Target, acyl-coenzyme A thioesterase THEM4 from unclassified Opitutaceae: MTSIIRDIRMATHITIAATEQTRKSLQSQFHSHCHACGMPGSGGLDLHFVTDSDGNVATDWFCPGNCQSYEGILHGGVIATLLDSAMVHALFARGIVAHTAELRVRYRRPVRIENSVRVTACTQSHTGPLHLTSATLIQDGVPCATARAKFMAVPSSAALPEGLF

Starting minibinder: LEKELEEARQRLIEAIERAKARGDERAYAIALEALIMYEQFFSDEPFGDDKGAVVIPNPATKPMLLEYMLEQLKKV

A model of the two together, with the target as the first chain:
């Protein structure tokens, strides 16, 4: 179960079933200093995602006042960061480390600070290393922003290291 | 980079034609998948009609696309 199998998985960009254990491992390995989901006290957004039984990821996040743009309104750049981070975690849950190749955000209604949002994401499909994803930001049961993205998987982004050899 | 991407795209088309001519189903599948991925990388089609979206491309991923295309070409 050595370097040959890891090389084959890297070269073919094979995905695995989504698990919370895989998501946490990749987040810890690659995103420990991420502005969105990095360790507490890093000065970032402190997002905490969980993987559900369908392989989707979600977070509930309180929108702090220091993230406002116009009075009372969450900054649109922060919304984009939330949506992008969620899609990254949907890929992490499936053992994929990837760079955002294109982010598409549709802003549908204002998001209020000092209130919580729920952000969800999932993978849609892939062709080789190109992965398509989607995400939704919901406040008070209403979709306030949606995203779709293209991600390019890193060639060394196969599932967790195969072990010691 | 734009020239290298176009050259790689053309080489994939030629590889598909050669694979068809010699009945090489494996080479055909490899080259075709890479060409479809190239088209999806640049196309709006995968997302359909999403008017009103802010679209933020990341051109720093183009070298990753090229590297993958060249890797697939080595197999065919």
């Amino acid at each position: 179960m050595t370097s040959i199998i890891r090389d084959i998985r890297m070269a073919t960009h094979i995905t695995i079933a989504a698990t919370e254990q895989t998501r946490k491992s990749l987040q810890s390995q690659f995103h420990s200093h991420c502005h969105a989901c990095g360790m507490p006290g890093s000065g970032g957004l402190d997002l905490h995602f969980v993987t559900d039984s369908d392989g989707n990821v979600a977070t509930d996040w309180f929108c702090p006042g220091n993230c406002q743009s116009y009075e009372g309104i969450l900054h649109g750049g922060v919304i984009a960061t939330l949506l992008d981070s969620a899609m990254v975690h949907a890929l992490f849950a499936r053992g994929i480390v990837a760079h955002t190749a294109e982010l598409r955000v549709r802003y549908r209604r204002p998001v209020r600070i000092e209130n919580s949002v729920r952000v969800t994401a999932c993978t849609q499909s892939h062709t080789g290393p190109l992965h398509l994803t989607s995400a939704t930001l919901i406040q008070d049961g209403v979709p306030c922003a949606t995203a779709r993205a293209k991600f390019m998987a890193v060639p060394s982004s196969a599932a967790l290291p195969e072990g010691l050899f | 980079l734009e020239k290298e991407l176009e050259e790689a795209r053309q080489r994939l088309i030629e590889a598909i034609e050669r694979a068809k001519a010699r009945g090489d189903e494996r080479a055909y599948a490899i080259a075709l998948e890479a060409l479809i991925m190239y088209e999806q990388f640049f196309s709006d089609e995968p997302f359909g009609d999403d008017k009103g979206a802010v679209v933020i491309p990341n051109p720093a991923t183009k070298p990753m696309l090229l590297e993958y295309m060249l890797e697939q070409l080595k197999k065919v």

All structures and binding effects here are computational predictions, not experimental measurements.

## Mutant 1

D50E and P57V in the binder: likely a far poorer binder than the starting design, which remains the reference. Loop residue E50 still only grazes target R106 and now brushes R148. On the binder's strand, V57 packs against target E102, which proline hardly reached. These contacts do not explain the drop, and neither substitution is isolated.

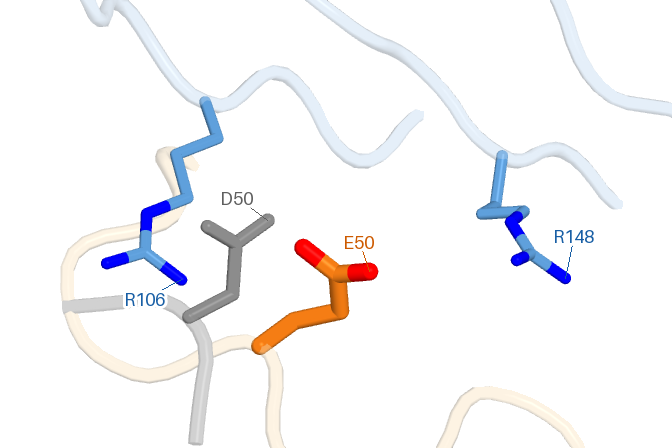
D50E beside target R106 and R148, with the old side chain gray, the new one orange and target residues blue. Each close-up shows one of several predicted models, with close polar atoms joined by dashes; the text follows the consensus of the predictions, so the two can differ.

## Mutant 2

Q40E: no appreciable change in predicted binding, so the reference stays. In helix 2, glutamate keeps glutamine's hydrogen bond to target T127 and the backbone hydrogen bond to K150. The similar shape apparently preserves the arrangement despite the added charge.

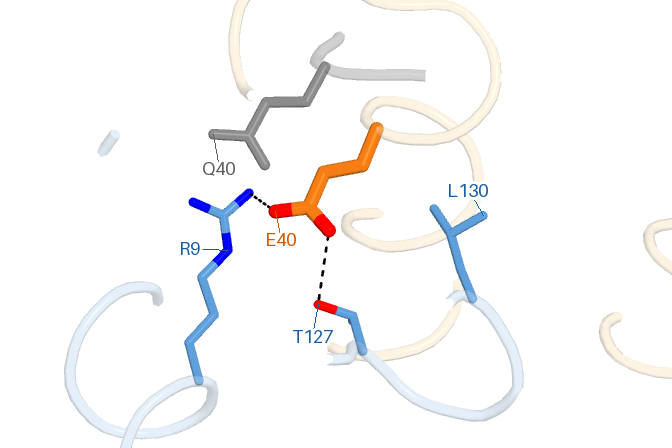
Q40E with target R9, T127 and L130.

## Mutant 3

V55M is expected to weaken binding and is dropped. Both side chains lie against target E102 and R104, and binder K51 gains a backbone hydrogen bond to R106. Methionine is more flexible and less strand-favoring than valine, a possible cost when it reaches no new partner.

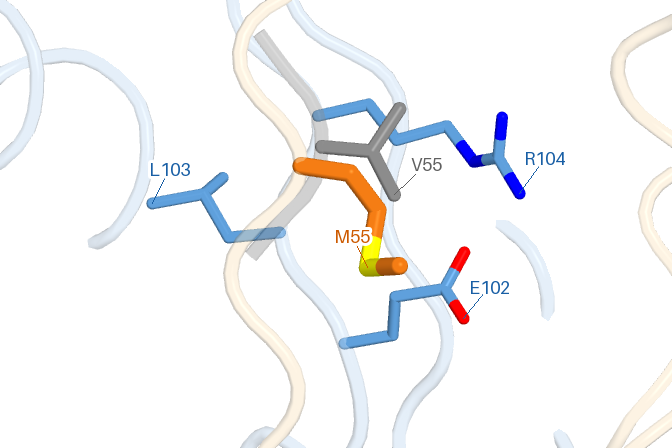
V55M with target E102, L103 and R104.

## Mutant 4

D50W and G52L in the binder: predicted to be a far poorer binder than the reference. Where aspartate skimmed target R106, W50 spreads across R104 to R106 and T146 to R148, while L52 makes little contact. The bulk, the lost negative charge or the loss of glycine's flexibility could each harm this loop. Neither substitution is kept.

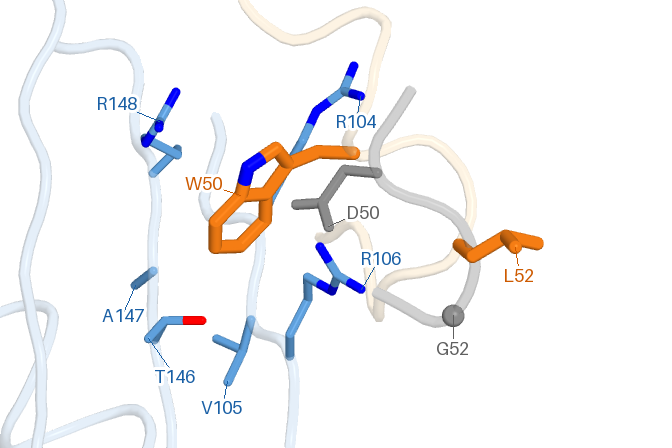
D50W and G52L with target R104 to R106 and T146 to R148.

## Mutant 5

D44Q: a better predicted binder, and the new reference. In the loop, D44 forms a salt bridge with target R104 but also sits near the negative E102. Neutral Q44 only brushes R104, and binder A53 now packs against R106. Relief of charge repulsion may outweigh the lost salt bridge.

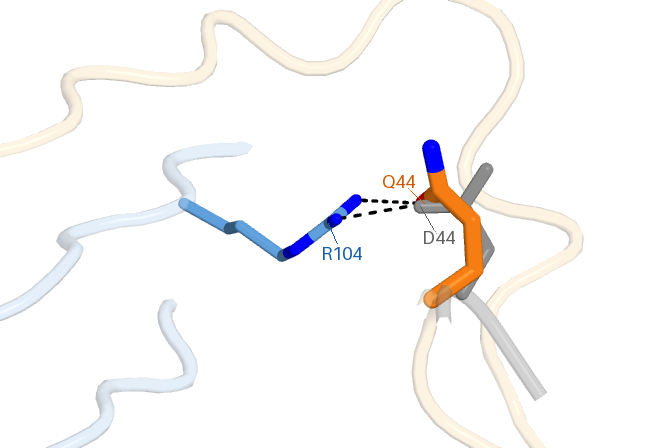
D44Q with target R104.

## Mutant 6

F41W and A53F are expected to weaken binding sharply and are discarded. In the reference, F41 of helix 2 rests on target A101, L130 and M152, and loop residue A53 on R106. The mutant cannot be placed on the target with confidence, so its contacts are unknown. Crowding at either site is plausible.

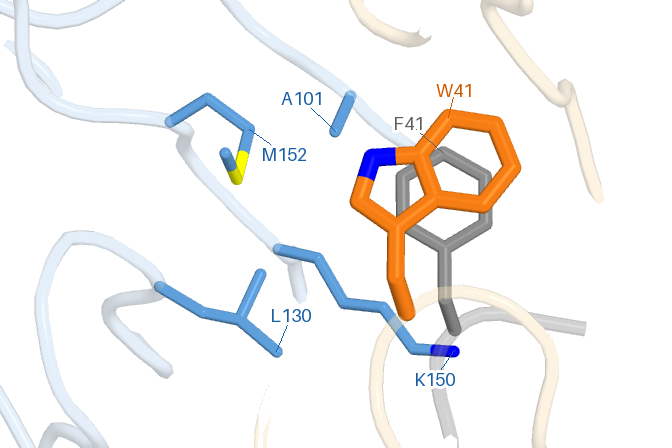
F41W with target A101, L130, K150 and M152.

## Mutant 7

Y38Q in the binder: likely a poorer binder than the reference, which stands. Neither side chain has a persistent target contact from this helix 2 position. Binder A29 gains packing on target I8, and M37 on P129, which does not explain the decline. Tyrosine may support the binder's own fold.

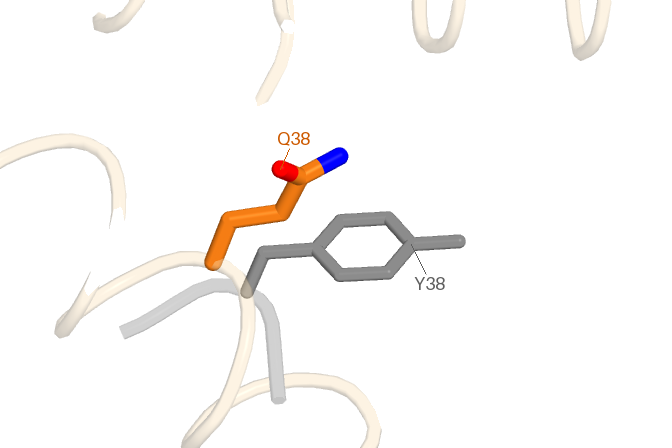
Y38Q, with no target residue close enough to draw.

## Mutant 8

P57K: about the same predicted binding, and it is not adopted. Proline lightly touches target A101 and E102, whereas lysine packs on E102, though without a salt bridge. Binder A53 loses its packing on R106, and T61 on H99, so gains and losses may cancel.

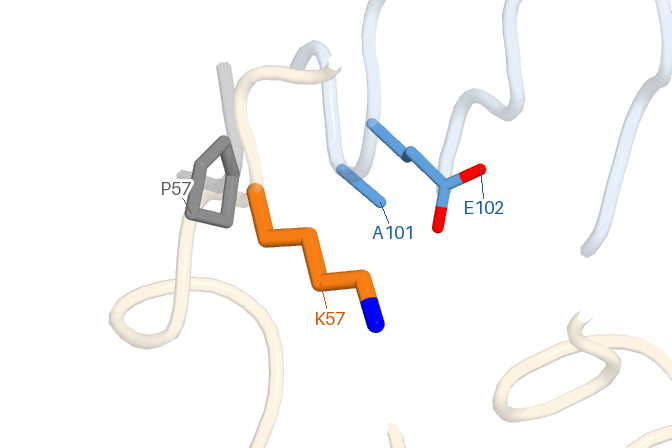
P57K with target A101 and E102.

## Mutant 9

V55N is expected to weaken binding, so valine stays. Asparagine hydrogen-bonds to target E102 but gives up packing on R104. Binder Q44 and F47 also gain contacts with E102, and P46 with L132. These apparently fail to compensate for replacing valine with a residue less suited to a strand.

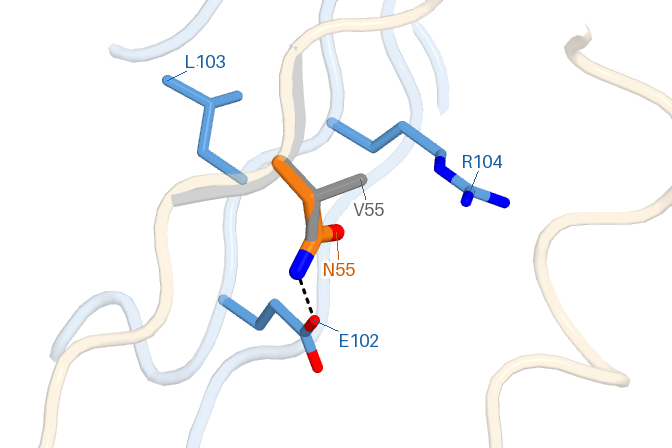
V55N with target E102, L103 and R104.

## Mutant 10

R26L and D50Y in the binder: likely far poorer than the reference, and both are dropped. In helix 2, L26 loses arginine's faint contact with target I4. Y50 packs on R104, R106 and T146 to R148 and hydrogen-bonds to T146 and A147, while binder A53 loses its packing on R106. Aspartate may suit this arginine-rich patch better despite touching it only lightly, but R26L could also be responsible.

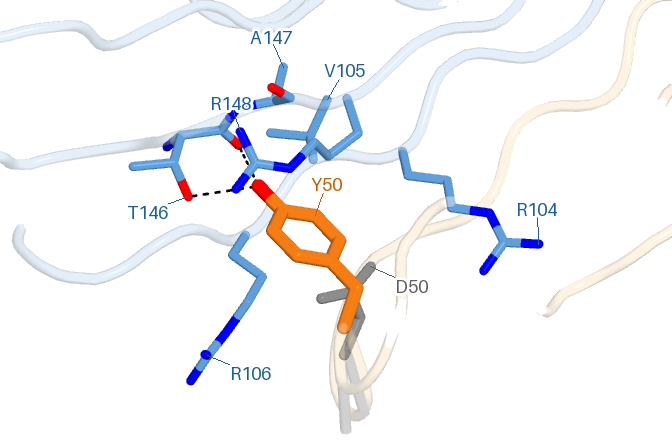
D50Y with target R104 to R106 and T146 to R148.

## Mutant 11

S43D and N58T: a much worse predicted binder, leaving the reference unchanged. Loop residue 43 keeps its backbone hydrogen bond to target K150. Just past the binder's strand, T58 retains asparagine's contacts with target T100 and A101 and adds a hydrogen bond to the A101 backbone. Nothing in these contacts accounts for the loss.

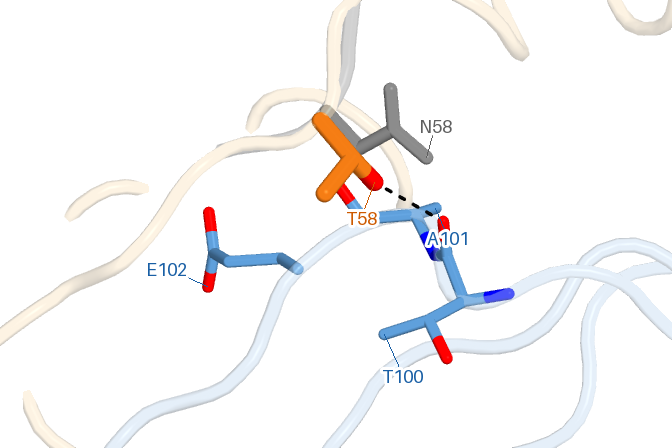
N58T with target T100, A101 and E102.

## Mutant 12

E25I and M64W are expected to leave binding about as it is, and are not kept. I25 in helix 2 just reaches target D7, where glutamate had no steady partner. In helix 3, W64 keeps methionine's contact with target H99 but trades M152 and V154 for P161 and L164, perhaps an even hydrophobic exchange. Binder I36 also gains packing on T127, and D50 on R104.

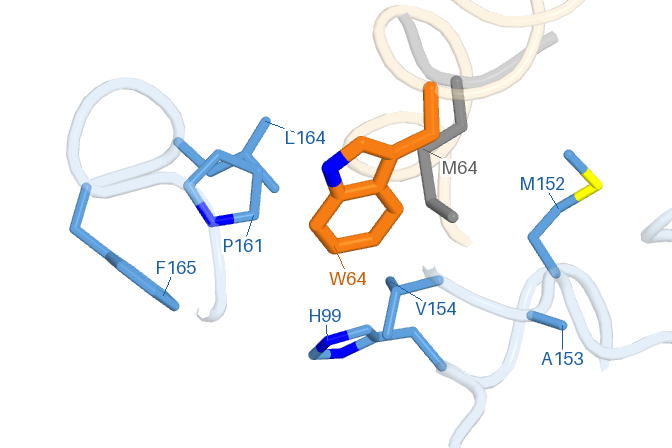
M64W with target H99, M152 to V154, P161, L164 and F165.

## Mutant 13

E33K and F41M in the binder: likely poorer than the reference, which is retained. In helix 2, K33 grazes target T127 and G128 as glutamate did, and M41 keeps phenylalanine's partners, A101, L130, M152 and K150. Binder D49 gains a backbone hydrogen bond to R108. Methionine may fill the hydrophobic patch less well than a ring, though the charge reversal at 33 could also matter.

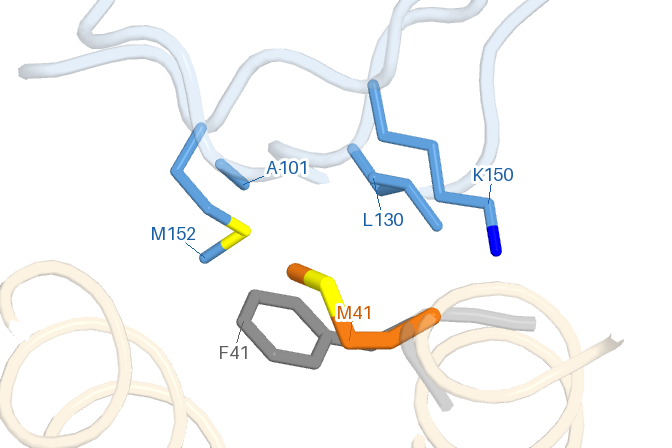
F41M with target A101, L130, K150 and M152.

## Mutant 14

E45D and A53S: a worse predicted binder, so both loop substitutions are set aside. Residue 45 has no lasting target contact in either form. S53 only skims target V105 and R106, whereas alanine packs on R106. A polar hydroxyl may fit poorly here, but its effect is not separated from E45D.

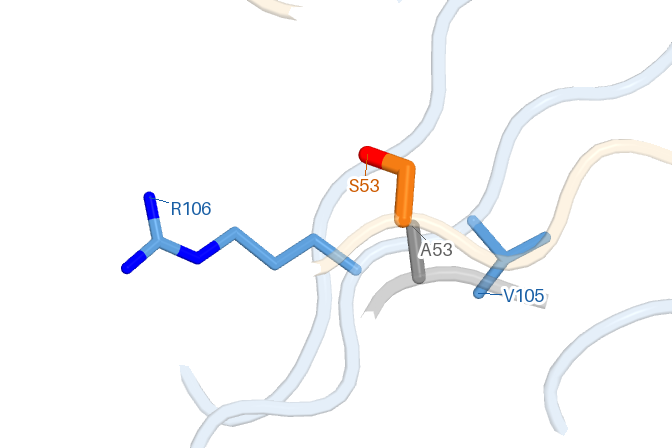
A53S with target V105 and R106.

## Mutant 15

V55I is expected to weaken binding and is not retained. Isoleucine packs on target E102 and R104 just as valine does, so the contacts offer no explanation. It also favors strands, so strand preference alone cannot account for valine's advantage. A close fit in size and shape may matter.

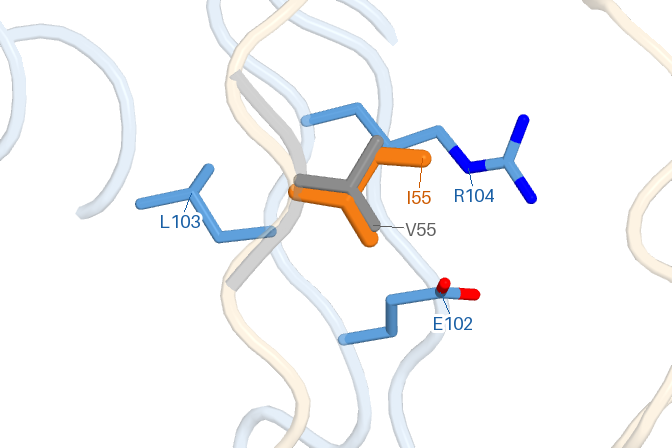
V55I with target E102, L103 and R104.

## Mutant 16

A21K and Q44D in the binder: likely poorer than the reference, so Q44 stays. Position 21 in helix 1 makes no steady target contact either way. D44 restores the salt bridge with target R104, and binder A53 loses its packing on R106. This mirrors mutant 5 and supports a neutral residue at 44, although A21K may contribute.

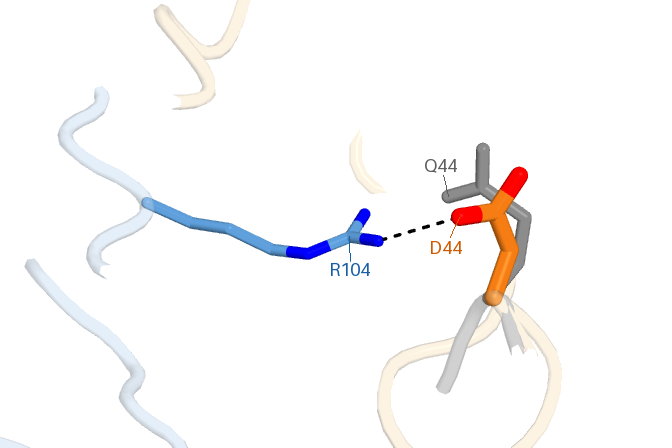
Q44D with target R104.

## Mutant 17

M37A and Y68W: a better predicted binder, which becomes the reference. In helix 2, A37 keeps methionine's contact with target T127 but releases L130. In helix 3, W68 covers G128 as well as tyrosine's partner P129. Binder E33 gains a hydrogen bond to the G128 backbone, I36 packs on T127, and L65 on M152. The smaller and larger side chains may together let both helices settle against the target, but neither can be credited alone.

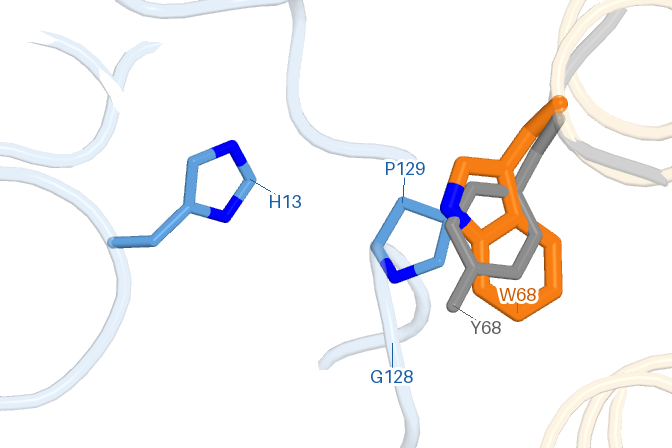
Y68W with target H13, G128 and P129.

## Mutant 18

Q40H is expected to weaken binding, so glutamine stays. Histidine keeps the backbone hydrogen bond to target K150 but loses the bond to T127, which both glutamine and glutamate make. Binder S43 and E45 lose backbone hydrogen bonds to R104, and F47 leaves L132, while K51 gains a backbone bond to R106. The rigid ring probably cannot reach T127 in the same way.

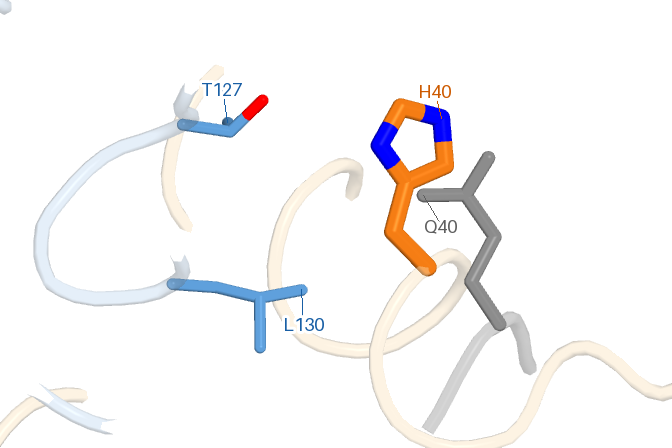
Q40H with target T127 and L130.

## The resulting design

The best design is mutant 17, which carries M37A, D44Q and Y68W. It has a confidently modelled interface and is predicted to bind far better than the start.

Final sequence: LEKELEEARQRLIEAIERAKARGDERAYAIALEALIAYEQFFSQEPFGDDKGAVVIPNPATKPMLLEWMLEQLKKV

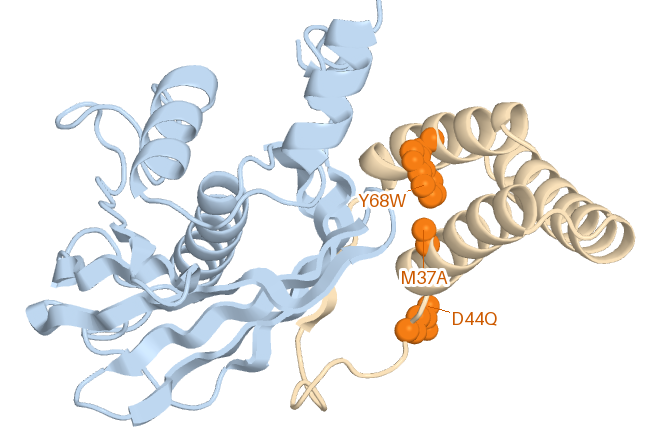
The final complex, with the target pale blue, the binder pale orange and side chains that differ from the start as orange spheres.

## What the target wants

The predictions favor a binder strand paired with the target's, with binder V54, I56 and N58 making backbone hydrogen bonds to target V105, L103 and A101. Valine at 55 does better than methionine, asparagine or isoleucine, while 57 tolerates lysine.

The target's hydrophobic patch at A101, L130 and M152 holds binder F41, with M64 and L65 also on M152. Small A37 together with large W68 suits the T127 to P129 segment, and position 40 favors glutamine or glutamate to hydrogen-bond with T127. Binder Y38 is worth keeping despite having no steady target contact.

In the binder's loop, the predictions favor neutral Q44 near target E102 and R104, and F47 against L132 and R148. Small A53 packs along R104 to R106, and acidic D49 and D50 form salt bridges with the target's arginines. Every mutant replacing F41, D50 or A53 fares worse, though each also carries another substitution. Aromatic bulk at 50 and 53 is best avoided, as is assuming that extra contacts mean stronger predicted binding.